Researcher: The surface our nanobody covers on the target, a gammaproteobacterial antibiotic biosynthesis monooxygenase, spans helices, adjoining loops and nearby strands.

The target sequence is: MSAPDTPLVFYVKLQVKPERVQDWLDALHTLVDRMADEPAFVSCDLHRDAQDPTLFTLYERWNEASVEDFLAHQSTDYRAAYDALLPELLQRPREPQVLELLQSWR

The starting binder is: QVQLAESGGGLVQPGGSLRLSCSASGGDISYYVMGWYRQAPGKQRELVASIGSSRIDYTNYADSVKGRFTISRDNVEKRVYLEMNNLKPEDTAVYYCNAFLYPLDYWGQGTQVTVSS

Modelled complex:
Amino acid sequence: MSAPDTPLVFYVKLQVKPERVQDWLDALHTLVDRMADEPAFVSCDLHRDAQDPTLFTLYERWNEASVEDFLAHQSTDYRAAYDALLPELLQRPREPQVLELLQSWR
Amino acid sequence: QVQLAESGGGLVQPGGSLRLSCSASGGDISYYVMGWYRQAPGKQRELVASIGSSRIDYTNYADSVKGRFTISRDNVEKRVYLEMNNLKPEDTAVYYCNAFLYPLDYWGQGTQVTVSS
């Protein structure tokens, strides 16, 4: 059965402690490099806010039918390591959103 | 989807102790990083303690609570605990249980802890 035509989309906002930005970038690189090898991975865009050098966003697309299906595949050591470290790197809890694609322009 | 409920808050005198409990339902929490956060009036929600999933032995504490608070988890009973000793007025806040598994967070409704004579 082929995957749905539209990806599962996450938008995650992260306010990182100023002195820990490089630590977070390193941990994120380690994580995403491993996630990029997964069959369901489509893309991950990392942006830094143009005004606040400690504010970052991740825009992720995954070839999964639902959040439930996605979470069923999240038992990996590299996610566990990232998730355990992340709370100490942030100024406040991350802000995830699950998005629904309505329209694309090319 | 995990659902969380906190209990064990209340009024306690300075120097006293409380044990917070968080019950999880709707999923297996063994893969989640579990945590306790708190929010005092007019302040942002802040990390108190976090504990790694079954795959990683890791705990983290805010500097302000080190040596006084202990986080633990029971994956069989789907519970997370926060043992709070030597409580101080500045520990007064609503305490929230958190579960996260990349990239999502789940939160409880909170339980009030008040440290006052």

How do they meet?

Modeller: All structures and binding effects here are computed, not measured. With each chain numbered sequentially, the binder's CDR2 lies along the target's helical stretch around Ala80 and Ala84. CDR3 reaches toward target Phe10, Leu71 and Arg94, while framework residues cover target Pro87 and Pro93. Each trial mutates the incumbent, the best binder so far.

Researcher: How do Ser50Gly, Tyr102Leu and Pro103Ala together alter the interaction?

Modeller: It is predicted to be greatly diminished, with no reliable placement of the binder. In the incumbent, Ser50 meets target Pro87, Tyr102 hydrogen-bonds to target Glu60, and Pro103 rests against target Phe10 and Phe70. Losing proline's rigidity could matter, but the mutations cannot be separated.

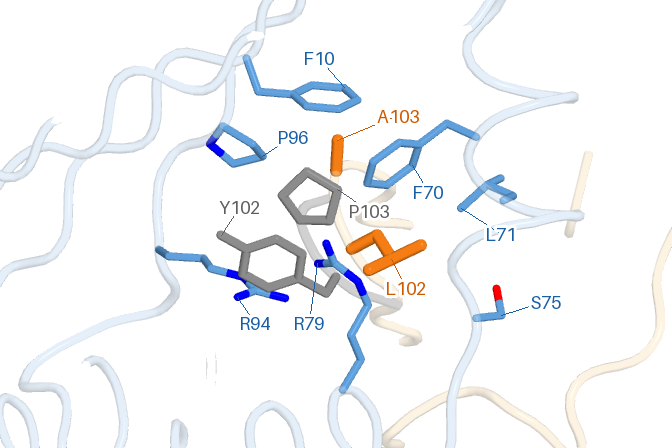
Tyr102Leu and Pro103Ala near target Phe10, Phe70 and Arg79, with old side chains gray, new ones orange and target residues blue. These views use one predicted model apiece and draw its polar contacts as dashes; the text counts only contacts that most of the models share.

Researcher: Does Phe100Lys, in CDR3, show enhanced affinity over the incumbent?

Modeller: No, predicted affinity is comparable, so the incumbent stays. Phenylalanine contacts target Asp83 and Arg94, whereas lysine contacts Asp83 and Pro87 without forming a salt bridge. The aromatic ring seems dispensable.

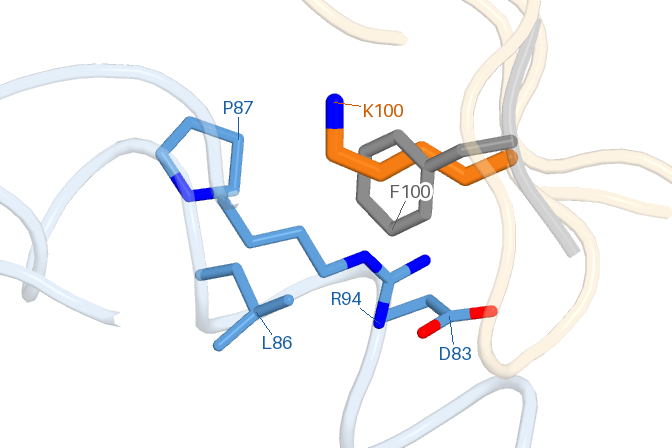
Phe100Lys beside target Asp83, Pro87 and Arg94.

Researcher: With Phe100Trp, Asp105Tyr and Tyr106Ser, would the complex be more or less stable?

Modeller: Much less stable in the prediction, which finds no convincing arrangement. Binder Tyr106 only grazes target Leu71, but Asp105 forms a salt bridge with target Arg94 that tyrosine cannot replace. That loss, or crowding by tryptophan, may contribute.

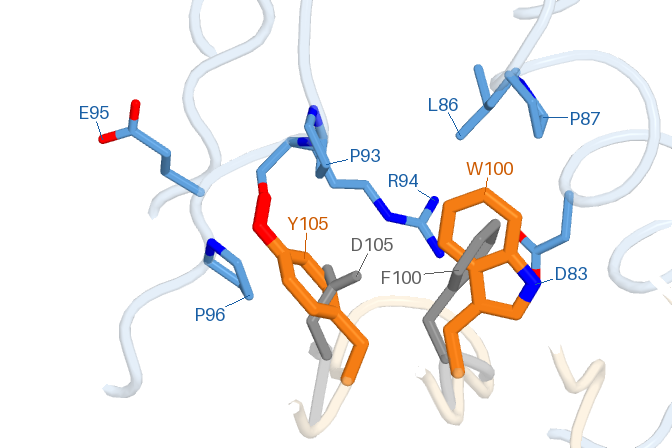
Phe100Trp and Asp105Tyr near target Asp83, Arg94 and Pro96.

Researcher: Up, down or flat: binding after Phe100Met and Leu104Val?

Modeller: Predicted binding is flat, and neither is kept. Methionine retains target Asp83 and Arg94 and adds Pro87. The shorter valine gives up leucine's hydrophobic contacts with target Phe10, Pro96 and Val98, while binder Tyr102 picks up Phe10. Gains and losses may cancel.

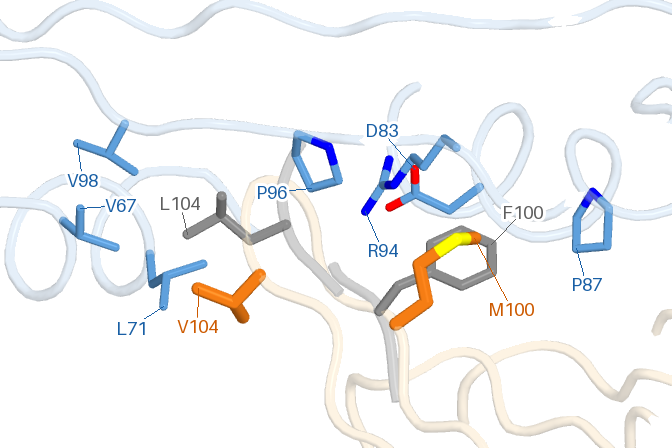
Phe100Met and Leu104Val among target Leu71, Asp83, Arg94 and Pro96.

Researcher: Is Val33His, in CDR1, beneficial, detrimental or neutral?

Modeller: Neutral, as modelled, and it is not adopted. Histidine keeps valine's contacts with target Asp83 and Ala84 and adds Ala80. However, binder Tyr58 loses its hydrogen bond to target Glu88, perhaps offsetting the extra contact.

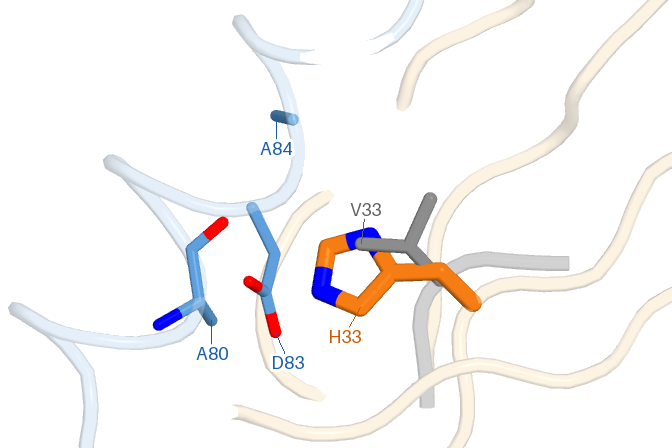
Val33His next to target Ala80, Asp83 and Ala84.

Researcher: What consequence do Val33Tyr, Leu101Met and Asp105Tyr have for binding?

Modeller: Binding is expected to become far weaker, and the binder's position is uncertain. Tyrosine adds bulk where valine meets target Asp83 and Ala84, and methionine replaces a leucine lying against target Leu71 and Gln74. The charge that pairs with target Arg94 goes too, leaving several possible causes.

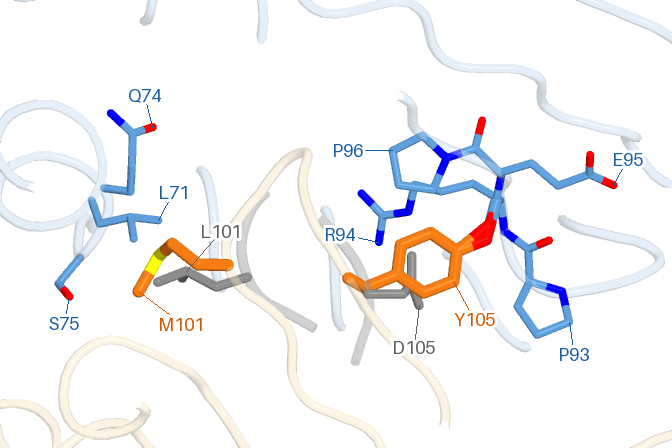
Asp105Tyr and Leu101Met near target Leu71, Gln74 and Arg94.

Researcher: How do Tyr58Asn and Asp105Tyr change the interaction?

Modeller: It is greatly diminished in the model, with no dependable pose. Binder Tyr58 covers target Ala84 and Leu85 and hydrogen-bonds to Glu88, a span asparagine is probably too short for. Asp105Tyr recurs in these large drops, casting suspicion on the lost salt bridge, though it never appears alone.

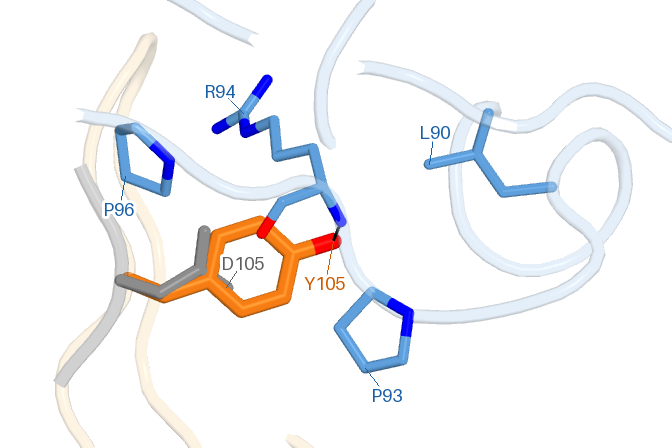
Asp105Tyr beside target Pro93, Arg94 and Pro96.

Researcher: Is affinity enhanced by Arg55Pro, in CDR2?

Modeller: No, predicted affinity is diminished. Arginine hydrogen-bonds to target Ser75, pairs with Asp77 and touches Thr76 and Ala80, while proline makes no lasting contact. Neighbouring binder Ile56 also loses target Ala80 and Ala81, suggesting that proline's constrained backbone disturbs the loop.

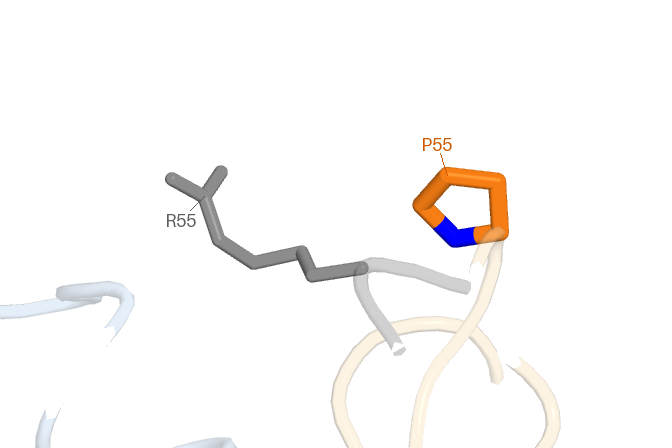
Arg55Pro, with the old binder laid onto the new pose and no target residue close enough to draw.

Researcher: Would Arg55Leu, Ile56Val and Tyr58Arg make the complex more or less stable?

Modeller: More stable, by prediction, and this becomes the incumbent. Leucine gives up arginine's polar bonds but keeps target Ala80, and valine still covers target Ala80 and Ala84. Arg58 preserves tyrosine's contacts with target Ala84 and Leu85 while turning the Glu88 hydrogen bond into a salt bridge. Binder Asn60 gains a hydrogen bond to the target's Ala84 backbone. The new charge pair is a plausible cause, but the credit belongs to the set.

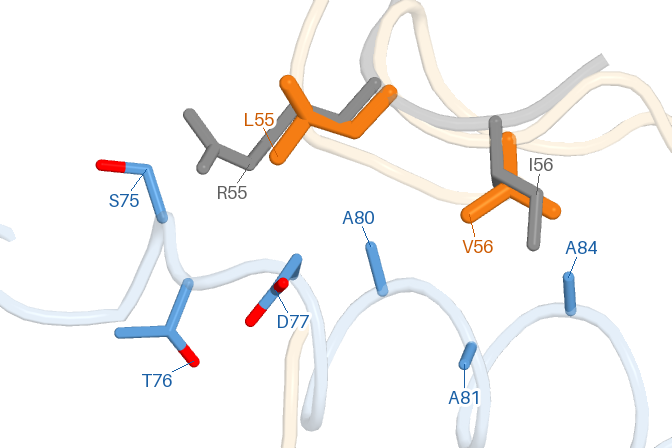
Arg55Leu and Ile56Val along target Asp77, Ala80 and Ala84.

Researcher: Does binding go up, down or stay flat with Ser50Ala and Leu104Lys?

Modeller: Down, according to the model. Alanine keeps serine's contact with target Pro87. Lysine touches target Leu71 but loses leucine's contacts with Phe10, Pro96 and Val98, along with a backbone hydrogen bond to Arg94. A charged group probably suits this hydrophobic patch poorly.

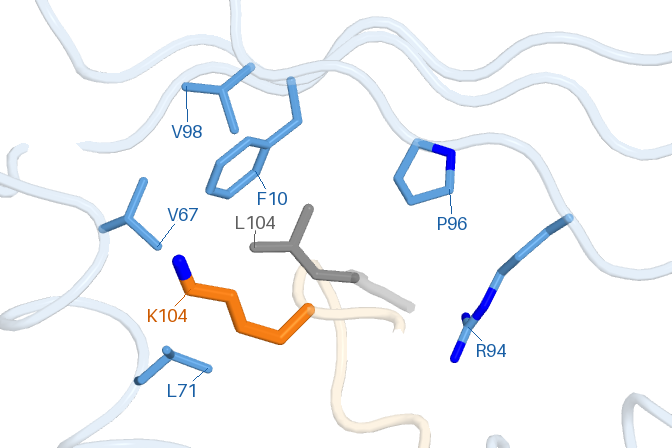
Leu104Lys among target Phe10, Leu71, Pro96 and Val98.

Researcher: Which label fits Leu101Phe with Leu104Val: beneficial, detrimental or neutral?

Modeller: Detrimental to predicted binding. Phenylalanine keeps target Leu71 and Gln74 and adds Ser75 and Arg79. Valine trades target Phe10, Pro96 and Val98 for Leu71 and loses the backbone bond to Arg94. Since valine was tolerated alongside Phe100Met, its effect may depend on its surroundings.

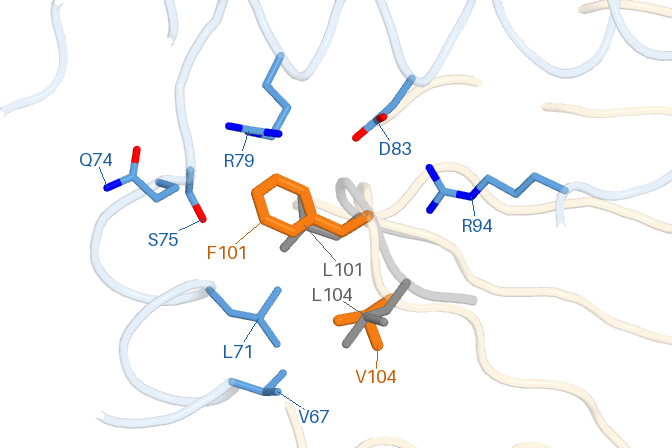
Leu101Phe and Leu104Val near target Leu71, Gln74, Arg79 and Arg94.

Researcher: What does Phe100Ala do to binding?

Modeller: Binding is predicted to become stronger, making this the incumbent. The ring lay against target Asp83, Pro87 and Arg94, whereas alanine only brushes Asp83 and Arg94. Meanwhile binder Asp105 adds close contact to its salt bridge with target Arg94, and binder Leu55 reaches target Thr76. Removing bulk may let the binder settle better, which would fit the absence of a gain with long lysine or methionine.

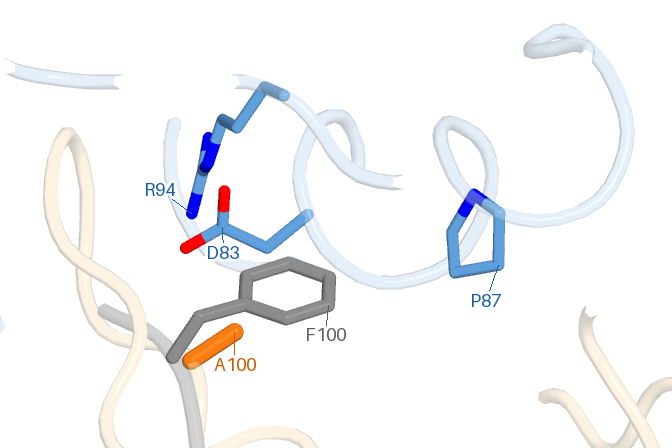
Phe100Ala beside target Asp83, Pro87 and Arg94.

Researcher: How is the interaction altered by Val33Ile, Ser50Glu and Leu104Val?

Modeller: The computed interaction is greatly diminished. Isoleucine keeps target Asp83 and Ala84, but glutamate hardly engages serine's partner, target Pro87, and valine loses target Phe10 and Leu71. Binder Asn60 also loses its bond to target Ala84. A negative charge near the target's acidic Asp83 and Glu88 may contribute.

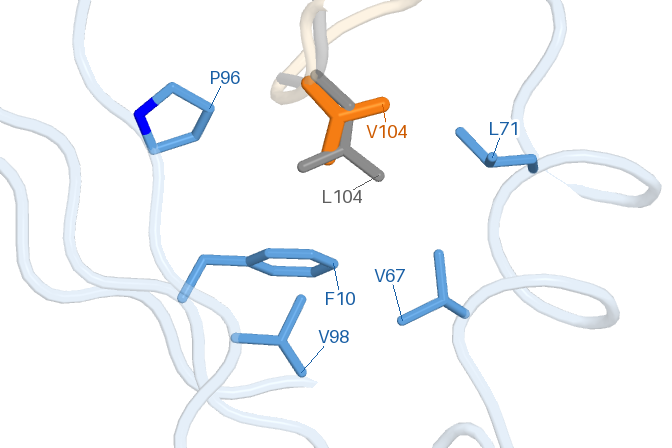
Leu104Val near target Phe10, Leu71 and Pro96.

Researcher: Does the Leu55Ile and Arg58Phe variant have enhanced affinity?

Modeller: No, its predicted affinity is sharply diminished. Isoleucine keeps target Ser75, Thr76 and Ala80 and adds Asp77. Phenylalanine holds only target Ala84, losing Leu85 and the Glu88 salt bridge. Unlike arginine or tyrosine, it has no polar tip to offer that glutamate, which makes it the likelier cause.

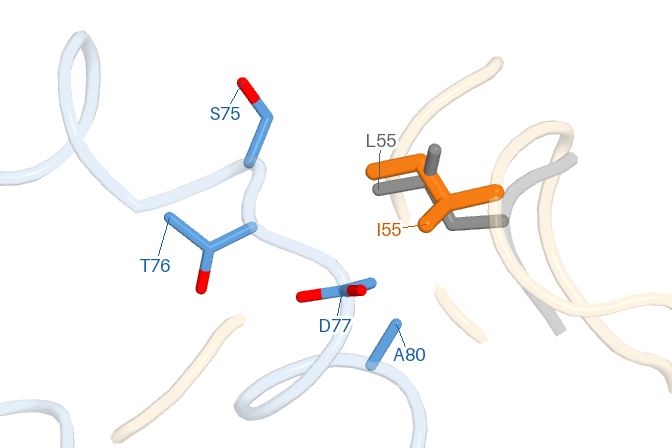
Leu55Ile beside target Ser75, Thr76, Asp77 and Ala80.

Researcher: If Tyr102Arg and Asp105Trp went in, would the complex be more or less stable?

Modeller: Less stable, as computed. Arginine occupies tyrosine's site by target Leu31, Met35 and Tyr82, replacing the Glu60 hydrogen bond with a salt bridge, but it sits near the like charge of target Arg79. Tryptophan spreads over target Arg94, Glu95 and Pro96 without aspartate's salt bridge. Repulsion and lost pairing could outweigh the gains.

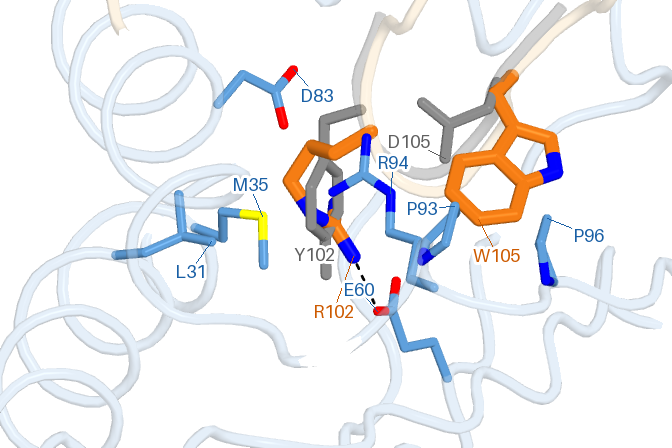
Tyr102Arg and Asp105Trp near target Met35, Glu60, Arg94 and Pro96.

Researcher: Up, down or flat for Tyr102Gly and Leu104Ile?

Modeller: Up in the prediction, and both pass into the incumbent. Glycine abandons all of tyrosine's side-chain contacts, including target Glu60, yet keeps the backbone hydrogen bond to Asp83 and adds one to Arg94. Isoleucine retains target Phe10 and Leu71 and gains Val67, while losing Pro96 and leucine's backbone bond to Arg94. Glycine's flexibility may let CDR3 reseat, though the contacts don't fully explain the gain and neither mutation is isolated.

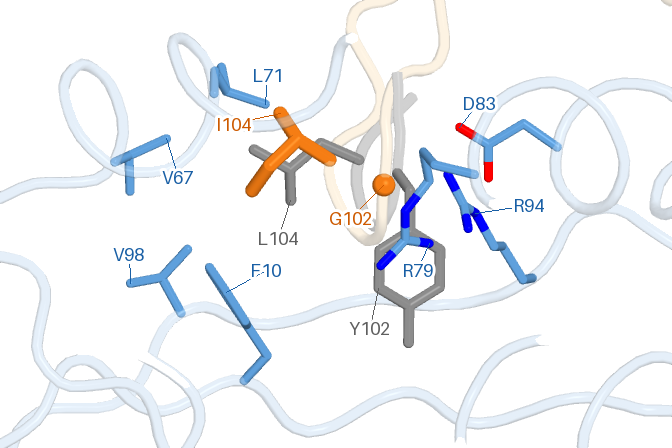
Tyr102Gly and Leu104Ile among target Phe10, Val67, Leu71, Asp83 and Arg94.

Researcher: Are Arg58Leu and Ile104Phe together beneficial, detrimental or neutral?

Modeller: Strongly detrimental, as predicted. Leucine keeps target Ala84 and Leu85 but cannot pair with Glu88. Phenylalanine loses target Leu71 and gains Phe70, Pro96 and Val98, while binder Asp105 loses its salt bridge to target Arg94. Broader hydrophobic contact apparently cannot repay those lost charge pairs.

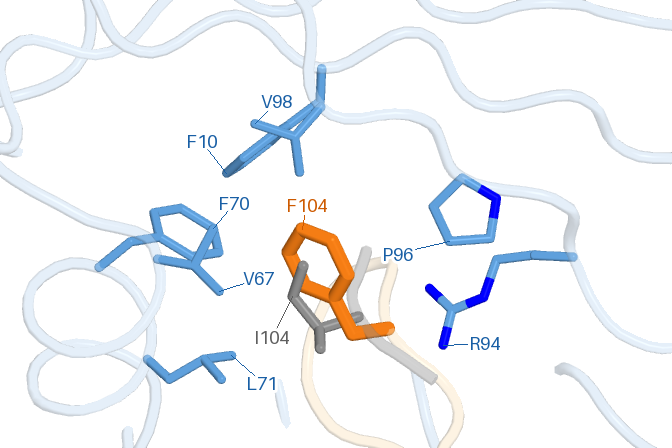
Ile104Phe among target Phe10, Val67, Phe70, Pro96 and Val98.

Researcher: What follows for binding from Val33Asn and Ala100Asp?

Modeller: Binding is expected to become much weaker, with no trustworthy docking. Both original residues lie by target Asp83, so the new aspartate may be repelled. Asparagine also puts a polar group where valine covered target Ala84. Either could be responsible.

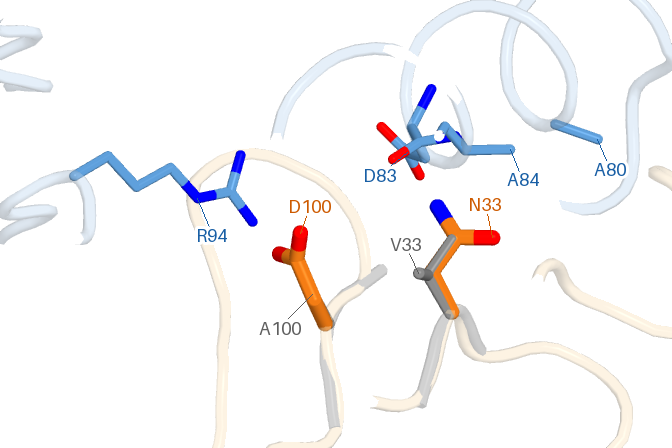
Val33Asn and Ala100Asp near target Asp83, Ala84 and Arg94, with the variant laid onto the earlier design's pose.

Researcher: How does Gly52Leu, in CDR2, affect the interaction?

Modeller: The predicted interaction is greatly diminished, and the binder has no well-defined placement. Glycine makes only glancing contact with target Ala84. Leucine may not fit against that helix, or the loop may need a backbone shape that glycine allows.

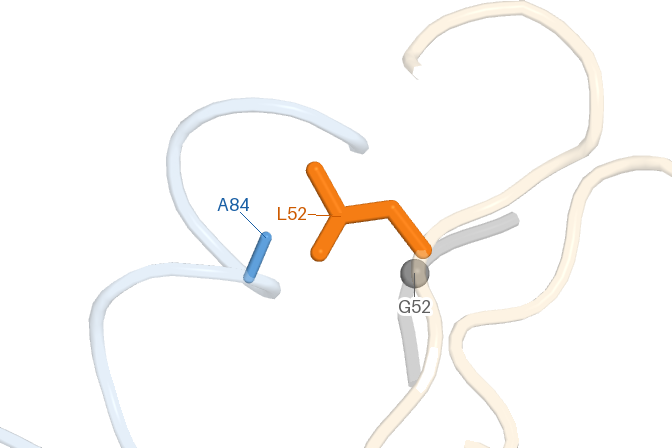
Gly52Leu next to target Ala84.

Researcher: Which design is best overall?

Modeller: The incumbent carrying Arg55Leu, Ile56Val, Tyr58Arg, Phe100Ala, Tyr102Gly and Leu104Ile. Its predicted binding is far better than the starting binder's, and its interface is modelled with confidence.

Its sequence is: QVQLAESGGGLVQPGGSLRLSCSASGGDISYYVMGWYRQAPGKQRELVASIGSSLVDRTNYADSVKGRFTISRDNVEKRVYLEMNNLKPEDTAVYYCNAALGPIDYWGQGTQVTVSS

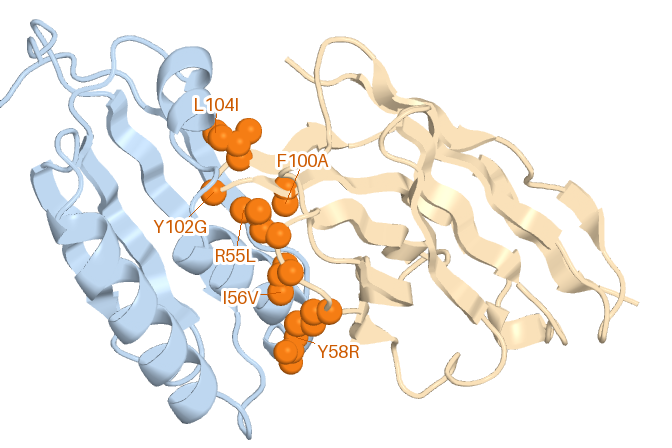
The whole final complex, with the target pale blue, the binder pale orange and side chains that differ from the start as orange spheres.

Researcher: What does this target want from a binder?

Modeller: The predictions favor hydrophobic contact supported by well-placed charges: binder Arg58 against target Glu88, and binder Asp105 against target Arg94. Aliphatic side chains at binder positions 33, 55 and 56 suit the helical face around target Ala80 and Ala84. Binder Leu101, Pro103 and Ile104 cover the patch formed by target Phe10, Val67, Phe70 and Leu71, while the framework covers target Pro87 and Pro93.

They also favor small residues at several binder positions: glycine at 52, alanine at 100 and, alongside Ile104, glycine at 102, whose backbone supplies the hydrogen bonds.

They argue against leucine at binder position 52 and proline at 55, each tested alone. Combined mutations suggest, less certainly, avoiding acids at 50 and 100, lysine at 104, and anything at 58 or 105 that cannot bond to its charged partner. Extra contacts alone do not reliably improve predicted binding.